An antibody Fv against a DUF4325 domain-containing protein

The binder covers a mixed surface on this protein from Candidatus Altarchaeales: exposed loops, held mostly by the heavy chain, beside a helical face where charged residues flank a hydrophobic patch, held mostly by the light chain. All structures and outcomes here are model predictions, untested at the bench.

Target: MKEINVSIFQILKRDIGGYRHEIQYIRNTIEEKMQSAKENVKVINVDFKEITLVTHSFADEIFSVKEGFEKQNKKVEFINMNDDVRKMIEIIHRRRPYILKNREEAISKHTYPDADKIIRVVAN

Starting binder: VH: QVQLQESGPGLVKPSETLSLTCTVSGGSVSSSRSYWGWIRQPPGKGLEWIGSIYSGEITLYNPSLKSRVTISVDTSKNQFSLKMNSMTAADTAVYYCARGSSRRDSSGSSSSAVSFDYWGQGTLVTVSS VL: QSALTQPPSVSGAPGQRVAISCTGSSADLEDVLSIHWYQQLPRTAPKLLIYGNDKRASGVPDRFSGSQSGTSASLVITGLQPEDEADYFCQSFDILLDASVFGTGTKVTVL

In silico complex, binder last:
């Protein structure tokens, strides 16, 4: 089975995935490696080695990359995640439809609470 | 080994801008696996994270403070800084700078980029007219 | 209002065991990353004790231990000593806010 590996650390040169637009660099690298392959690529390994934190927006966009290539009948695997990165991605994935709905409501209500509430309250 | 020292004014007038600098010694502010944070503590109260900077360019801020906070790095002076606009009496606190590291432990596990293993002594900032 | 709630105080006699909880105010710990713990002696900066739920920072005695379940985290001090009298804070990262958060703090009193 033909596989390619894409290292996030090698693309970003840092141990945090911080910005949504950085995912385009990862998407471009996947496309370049698939074009250079002699055989049809079936498995894409996105390697999180050395990555210690990803933000909400990075996690959301990398999951969109996974979905996009899976619609092309590619298997996308996230490998070598530490526990915190894994949890961030899993929680964002589980809550993705819910977050999109609730973002519109939160924005329309000005529901970001005062300073003390945001700092002291986790996702309440 | 790594040492951090806050410097800046101890007294700020309401509506003015606080500027604090953290000087790093025994290490480099541009170290690839280090991140740098500001945390404050009002007298007799708990700790409040203000923000962190990673790799000298990626910043995360406390959402309640984000509109008036800027964290930056000066690699030539081995320093990182906090600017906080529109100070009020509620901002009176001890301000700490701190460092964290995403270095792996002996088992090969790494911490998330959240904890802070080195702290400055803290500097009291009073907001008073 | 904090994302992470701790009891305001706990106490114990020398040699005894105390435990400090760290919980979400209206939910379990599902929405935060790993839990970290700090000791703050009077008039000093916080000192990291435990990181990644259960790993001791360098130089921390093994009578300090941390654990995490899906609903709460705990710092346990066994063999309590007079120098353990301090404030203790948990800390984590809020997944939905992209923000570090500290717990409300616990004062440990050695009787």
């Amino acid at each position: 089975m033909k596989e390619i590996n894409v290292s996030i650390f090698q693309i970003l040169k840092r141990d945090i995935g911080g910005y949504r637009h950085e995912i385009q660099y990862i998407r471009n690298t996947i496309e370049e490696k698939m074009q250079s392959a002699k055989e049809n690529v079936k498995v894409i390994n996105v390697d999180f080695k050395e990555i210690t934190l990803v933000t909400h927006s990075f996690a959301d966009e990398i999951f969109s990359v996974k979905e996009g290539f899976e619609k092309q009948n590619k298997k996308v695997e996230f490998i070598n995640m530490n526990d915190d990165v894994r949890k961030m991605i899993e929680i964002i994935h589980r809550r993705r439809p819910y977050i999109l709905k609730n973002r519109e409501e939160a924005i329309s209500k000005h529901t970001y609470p005062d300073a003390d509430k945001i700092i002291r309250v986790v996702a309440n | 080994q790594v040492q951090l020292q806050e410097s800046g004014p101890g007294l700020v007038k309401p509506s003015e801008t606080l500027s604090l600098t953290c000087t790093v010694s025994g290490g480099s502010v541009s170290s690839s696996r280090s991140y740098w944070g500001w945390i404050r503590q009002p007298p007799g109260k708990g700790l409040e994270w203000i923000g962190s900077i990673y790799s000298g360019e990626i910043t995360l801020y406390n959402p309640s403070l984000k509109s008036r906070v800027t964290i930056s790095v000066d690699t030539s002076k081995n320093q990182f800084s906090l600017k906080m606009n529109s100070m009020t009496a509620a901002d009176t606190a001890v301000y700490y700078c701190a460092r964290g590291s995403s270095r792996r432990d002996s088992s090969g596990s790494s911490s998330s980029a959240v904890s802070f293993d080195y702290w400055g002594q803290g500097t009291l900032v009073t907001v008073s007219s | 209002q904090s994302a992470l709630t701790q009891p305001p105080s706990v106490s114990g006699a020398p040699g005894q065991r105390v435990a400090i909880s760290c919980t979400g105010s209206s939910a379990d710990l599902e929405d935060v990353l790993s839990i970290h713990w700090y000791q703050q002696l009077p008039r000093t900066a916080p000192k990291l004790l435990i990181y990644g739920n259960d790993k001791r920072a360098s130089g921390v005695p093994d009578r300090f231990s941390g654990s995490q379940s899906g609903t709460s985290a705990s710092l346990v001090i066994t063999g309590l000593q007079p120098e353990d009298e301090a404030d203790y804070f948990c800390q984590s990262f809020d997944i939905l806010l992209d923000a570090s958060v500290f717990g409300t703090g616990t004062k440990v009193t050695v009787l």

Binder residues carry H: or L: for heavy or light chain, and target residues have no prefix. Numbering is sequential along each chain rather than by an antibody scheme.

1. We begin in CDR-L1 with L:L29P, L:D31T and L:L33G. L:L29 makes a backbone hydrogen bond to K87, L:D31 pairs with R95, and L:L33 rests against D84 and K87. What these swaps do, basically, is reduce predicted binding. The pose shifts and both L:P29 and L:E30 lose their bonds to K87, though L:D28 picks up R95. Proline and glycine probably disturb a loop that binds through its backbone.

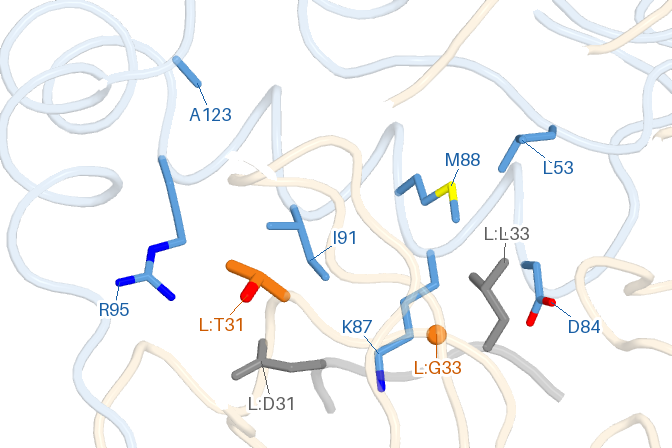
L:L33G and L:D31T near D84, K87, I91 and R95, with old side chains gray, new ones orange and target residues blue. Only one of the repeated predictions is pictured each time, with dashes for its possible hydrogen bonds; the text goes by what most predictions agree on, which may be fewer bonds.

2. Next come H:S32H, H:S55Q and H:A113Q, where the old residues graze D15, lie against R14 and contact L53, respectively. This mutant is expected to weaken the complex. In a shifted pose, H:Q55 hydrogen-bonds to D15, but H:H32 finds no steady partner and H:Q113 leaves L53. The new bond apparently does not repay the lost packing.

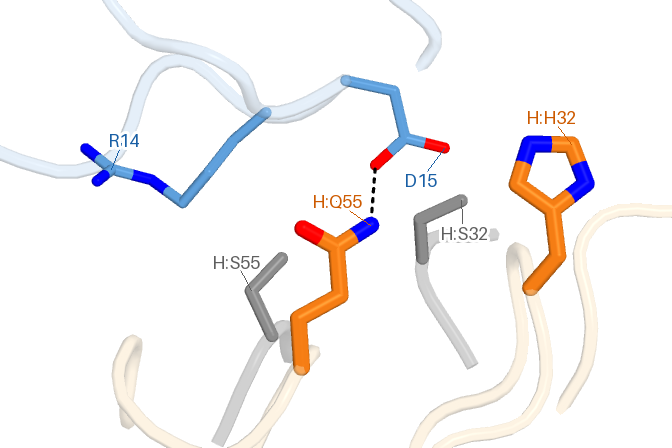
H:S55Q and H:S32H beside R14 and D15.

3. H:T59Y and H:S110D replace residues that skim Y19 and T52/N82, while L:D98R replaces one that sits against T55 and H56 and hydrogen-bonds to the H56 backbone. If these swaps were made, binding would probably be badly compromised. The pose moves, and although H:D110 gains a backbone bond to N82, L:R98 reaches toward D116 and gives up the H56 bond, a plausible cause.

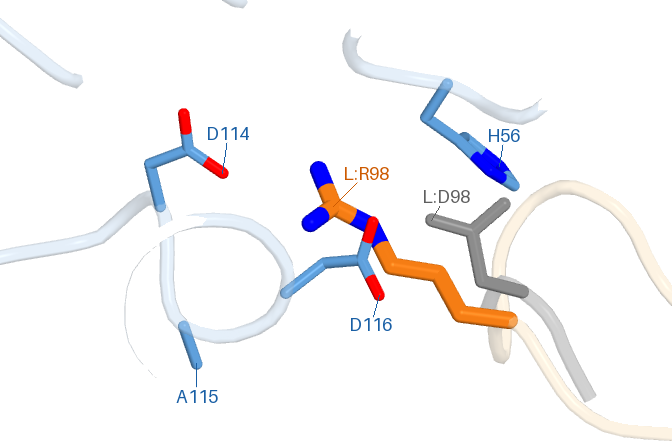
L:D98R near H56 and D116, with the old binder laid onto the new pose.

4. In CDR-H2 we try H:E57Q, H:I58L and H:L60K. H:E57 forms a salt bridge with R14 and a backbone bond to Y19, H:I58 nestles against R14, G18 and Y19, and H:L60 brushes T55. Here the prediction is much looser binding. No reliable pose emerges, so new contacts cannot be read. Removing the charge opposite R14 is one suspect, but the swaps cannot be separated.

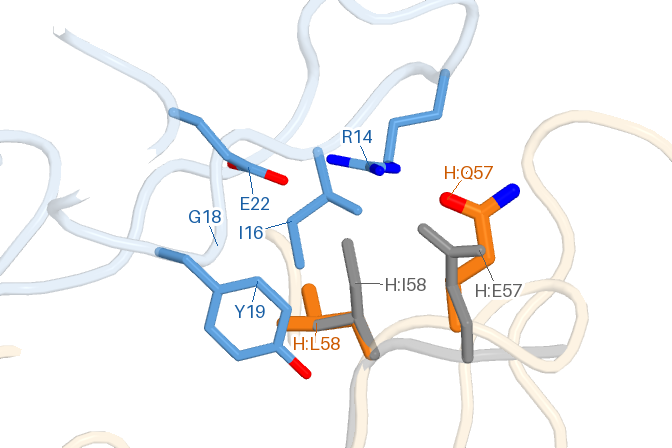
H:I58L and H:E57Q near R14, G18 and Y19, with the mutant laid onto the earlier design's pose.

5. H:R104T, L:D31Y and L:D98S remove a glancing contact with E50, the salt bridge to R95 and the aspartate at H56. This mutant's predicted binding outperforms the running best, so all three swaps carry forward. The pose adjusts: L:Y31 lies against I91, H:T59 gains a backbone bond to Y19, and H:T104 has no steady contact. L:S98 hydrogen-bonds to both backbone and side chain of H56, suggesting that a small hydroxyl fits well there.

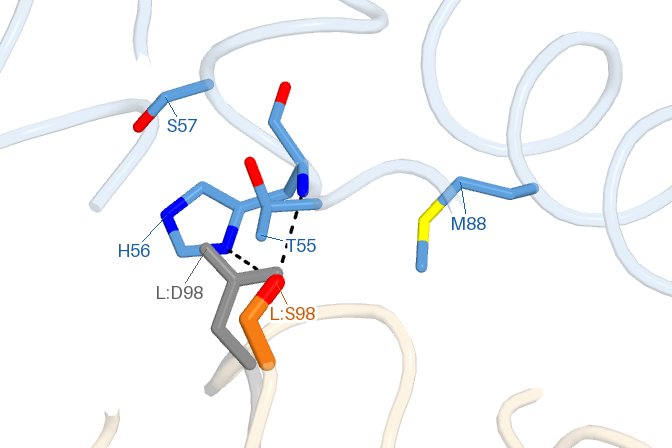
L:D98S beside T55, H56, S57 and M88.

6. H:Y35R and H:S109T alter a residue with no steady contact and one grazing N82 and D83, while L:S98E replaces the serine at H56. They render the binder neither more nor less potent in the model, and the running best stands. H:R35 gains a salt bridge to D15 and a hydrogen bond to T52. L:E98 keeps the bond to the H56 backbone but not its side chain, and contacts with Y19, T55 and L53 lapse elsewhere. Gains and losses seem to cancel.

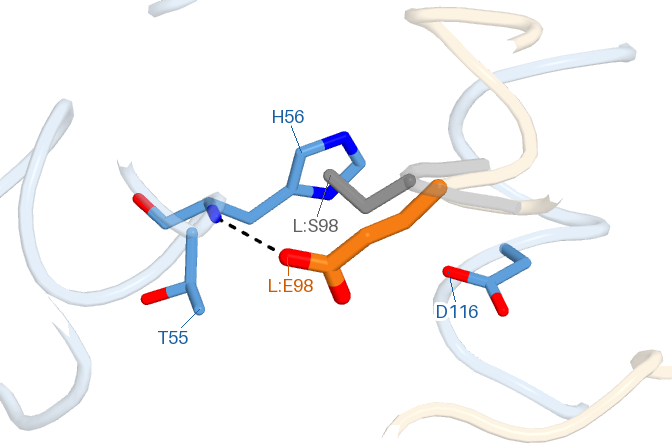
L:S98E near T55 and H56, with the old binder laid onto the new pose.

7. H:Y35I comes with L:E30D and L:L33Y. H:Y35 has no steady partner, L:E30 engages K87, I91 and R94, and L:L33 rests against D84 and K87. What this set does is sharply reduce predicted binding. L:D30 loses the K87 bond and the R94 salt bridge, presumably for lack of reach. L:Y33 extends to L53, V54 and M88, perhaps crowding L:F93, which loses M88.

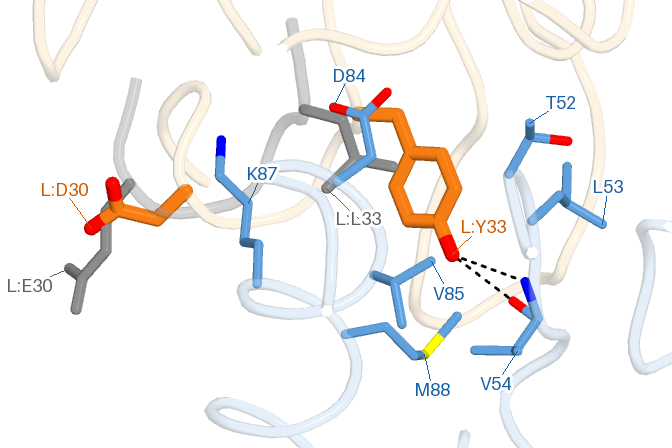
L:L33Y and L:E30D near L53, V54, D84, K87 and M88.

8. H:T59D, H:A113G and L:S34F change residues that bond to Y19, contact T52 and hydrogen-bond to D84, respectively. The complex is expected to be much weaker. H:D59 adds a bond to Y19 and H:G113 makes one to D84, but L:F34 only skims D84, and L:L29 and L:E30 lose their bonds to K87. A bulky ring in place of the hydroxyl probably unseats CDR-L1.

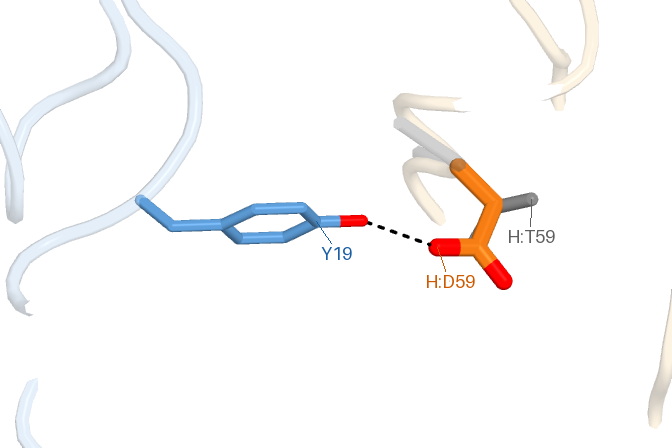
H:T59D beside Y19.

9. H:S32R replaces a serine brushing K13 and D15, while H:T104R and L:Y31D restore starting residues in place of an idle threonine and the tyrosine on I91. With these swaps, binding would probably be about unchanged, so none is kept. L:D31 regains R95 and H:R104 grazes E50, but H:R32 sits near the like-charged R14 and L:E30 loses its K87 bond. This hints that L:D98S mattered most in mutant 5, although H:S32R clouds the comparison.

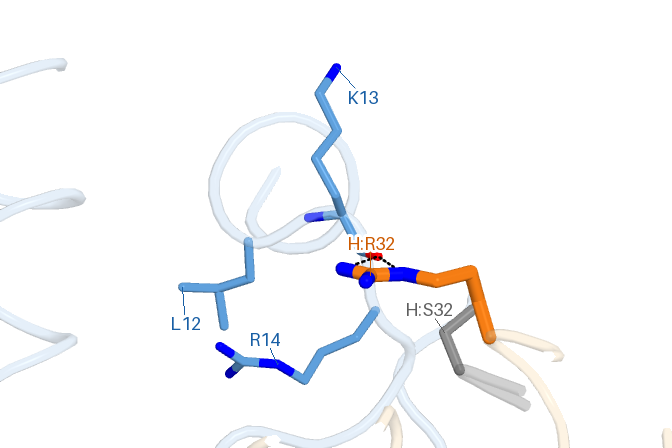
H:S32R near L12, K13 and R14.

10. Now we take H:R33M, H:S55Y and L:S98L. H:R33 contacts F9 and forms salt bridges with D15 and E50, H:S55 lies against R14, and L:S98 bonds to H56. This mutant is predicted to bind far more loosely. H:Y55 makes new hydrogen bonds to D15 and I16, yet H:M33 loses touch with the target and L:L98 merely leans on H56. Stripping polar groups from both anchors likely outweighs the tyrosine's gains.

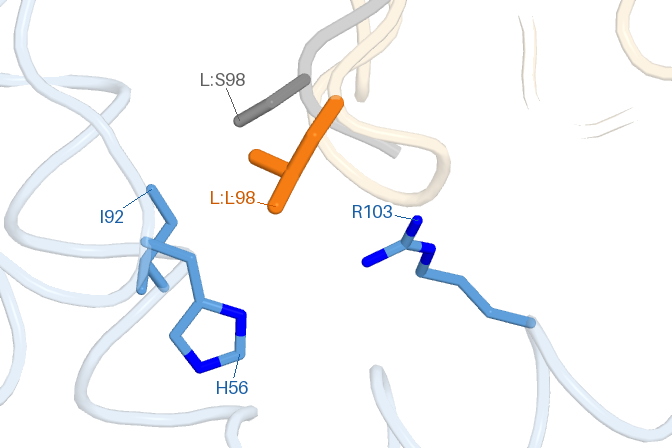
L:S98L near H56, I92 and R103, with the old binder laid onto the new pose.

11. H:S111K, L:V32E and L:S98H replace a contact with T52, a residue whose backbone binds K87, and again the serine at H56. Predicted binding falls far short of the running best. L:E32 keeps the backbone bond, but H:K111 finds no steady partner, and H:E57 ends up near the like-charged E22. L:H98 touches H56 without hydrogen-bonding, a shortcoming it shares with arginine and leucine here and a possible reason for the drop.

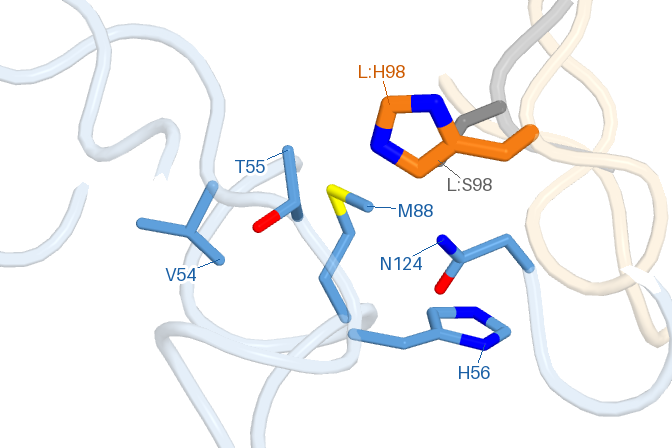
L:S98H near V54, T55, H56 and M88.

12. In CDR-H3, H:S110L and H:S111T replace a serine with no steady contact and one resting on T52. The pair renders the binder more potent in the model and joins the running best. With a shift in pose, H:L110 settles against E50 and T52 and makes a backbone bond to N82, while H:S112 bonds to D84 and L:Y31 to R95. H:T111 makes only light contact, so the leucine, covering more surface, is the likelier contributor.

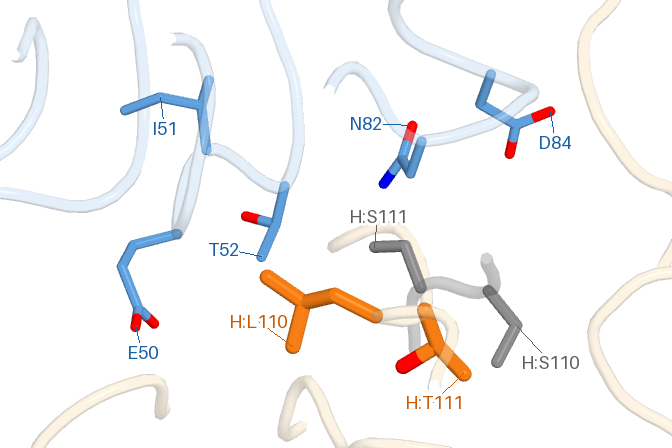
H:S110L and H:S111T near E50, T52, N82 and D84.

13. H:T104R returns, with H:V114T and L:L97V. H:T104 has no steady partner, H:V114 skims L53, and L:L97 lies against K117. What these do is boost predicted binding, and all three are kept. H:R104 now forms a salt bridge with E50, H:T114 sits against L53, and L:V97 brushes H56. The arginine only grazed E50 in mutant 9, so the intervening CDR-H3 swaps may help position it.

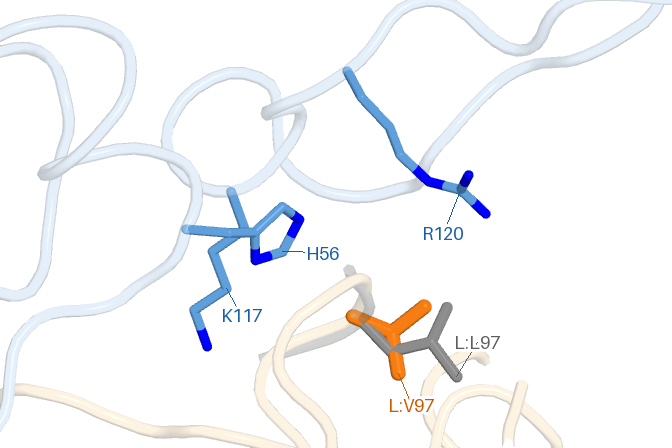
L:L97V near H56, K117 and R120.

14. H:L60Y, L:Y31F and L:V97W put new aromatics at residues that contact T55, lie on I91 and brush H56, respectively. They are expected to weaken the complex. L:F31 keeps I91 and L:W97 reaches R103, A106, Y112 and I118, but the pose shifts, and CDR-H2 loses its backbone bonds to Y19 and the H:I58 contact with R14. The added bulk may lever that loop away.

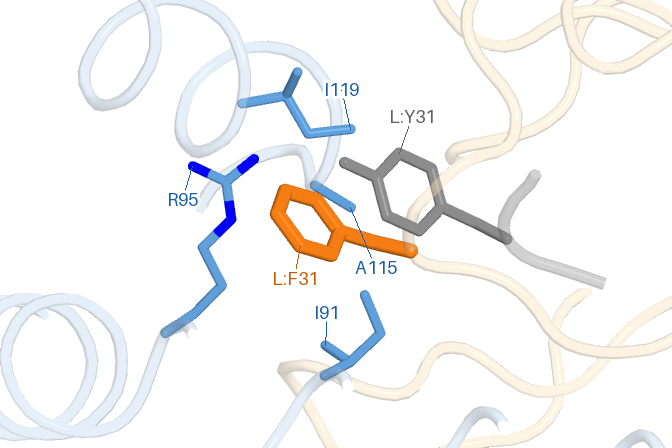
L:Y31F near I91 and R95.

15. H:Y54H, H:S112Y and L:L33F replace residues contacting I16 and L53, hydrogen-bonding to D84, and resting against D84 and K87. With these, binding would probably be compromised. The pose shifts, H:H54 loses L53, H:Y112 only grazes D84, and L:S34 loses its backbone bond there. L:F33 reaches L53 and M88, as tyrosine did, but the weakened hold on D84 probably costs more.

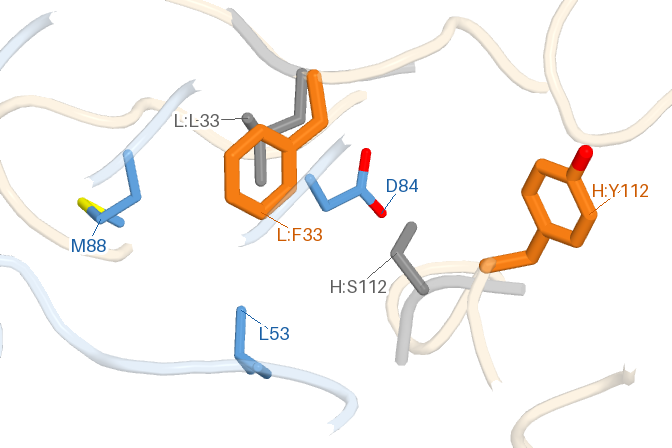
L:L33F and H:S112Y near L53, D84 and M88, with the old binder laid onto the new pose.

The overall best is mutant 13, predicted to bind far better than the start, with a confidently modelled interface. It carries H:S110L, H:S111T, H:V114T, L:D31Y, L:L97V and L:D98S, with H:R104 back as it began.

Final binder: VH: QVQLQESGPGLVKPSETLSLTCTVSGGSVSSSRSYWGWIRQPPGKGLEWIGSIYSGEITLYNPSLKSRVTISVDTSKNQFSLKMNSMTAADTAVYYCARGSSRRDSSGSLTSATSFDYWGQGTLVTVSS VL: QSALTQPPSVSGAPGQRVAISCTGSSADLEYVLSIHWYQQLPRTAPKLLIYGNDKRASGVPDRFSGSQSGTSASLVITGLQPEDEADYFCQSFDILVSASVFGTGTKVTVL

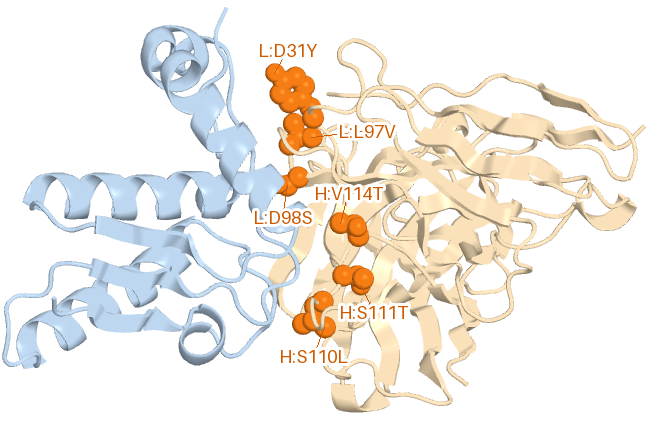
The whole final complex, with the target pale blue, the binder pale orange and side chains that differ from the start as orange spheres.

So what does this target want? Since swaps always came in groups, individual assignments are inferences. On the loops, the predictions favor complementary charge, with H:E57 at R14 and H:R33 and H:R104 at E50. They also favor CDR-H2 backbone bonds to Y19, supported by H:I58, and a leucine at H:110 against E50 and T52. H56 suits a hydrogen-bonding residue at L:98, preferably serine, though glutamate appears tolerable.

On the helical face, they favor small hydroxyls at H:112 and L:34 for D84, an undisturbed CDR-L1 backbone along K87, and a full-length glutamate at L:30 for R94. L:F93 and L:I95 cover the hydrophobic patch of L53, M88, I91 and I92, joined by L:Y31, although aspartate also seems workable at L:31.

They disfavor proline and glycine in CDR-L1, aromatics crowded around D84, and arginine, leucine or histidine at L:98. Above all, they argue against new contacts that come at the expense of the existing hold on Y19, H56, D84 and K87.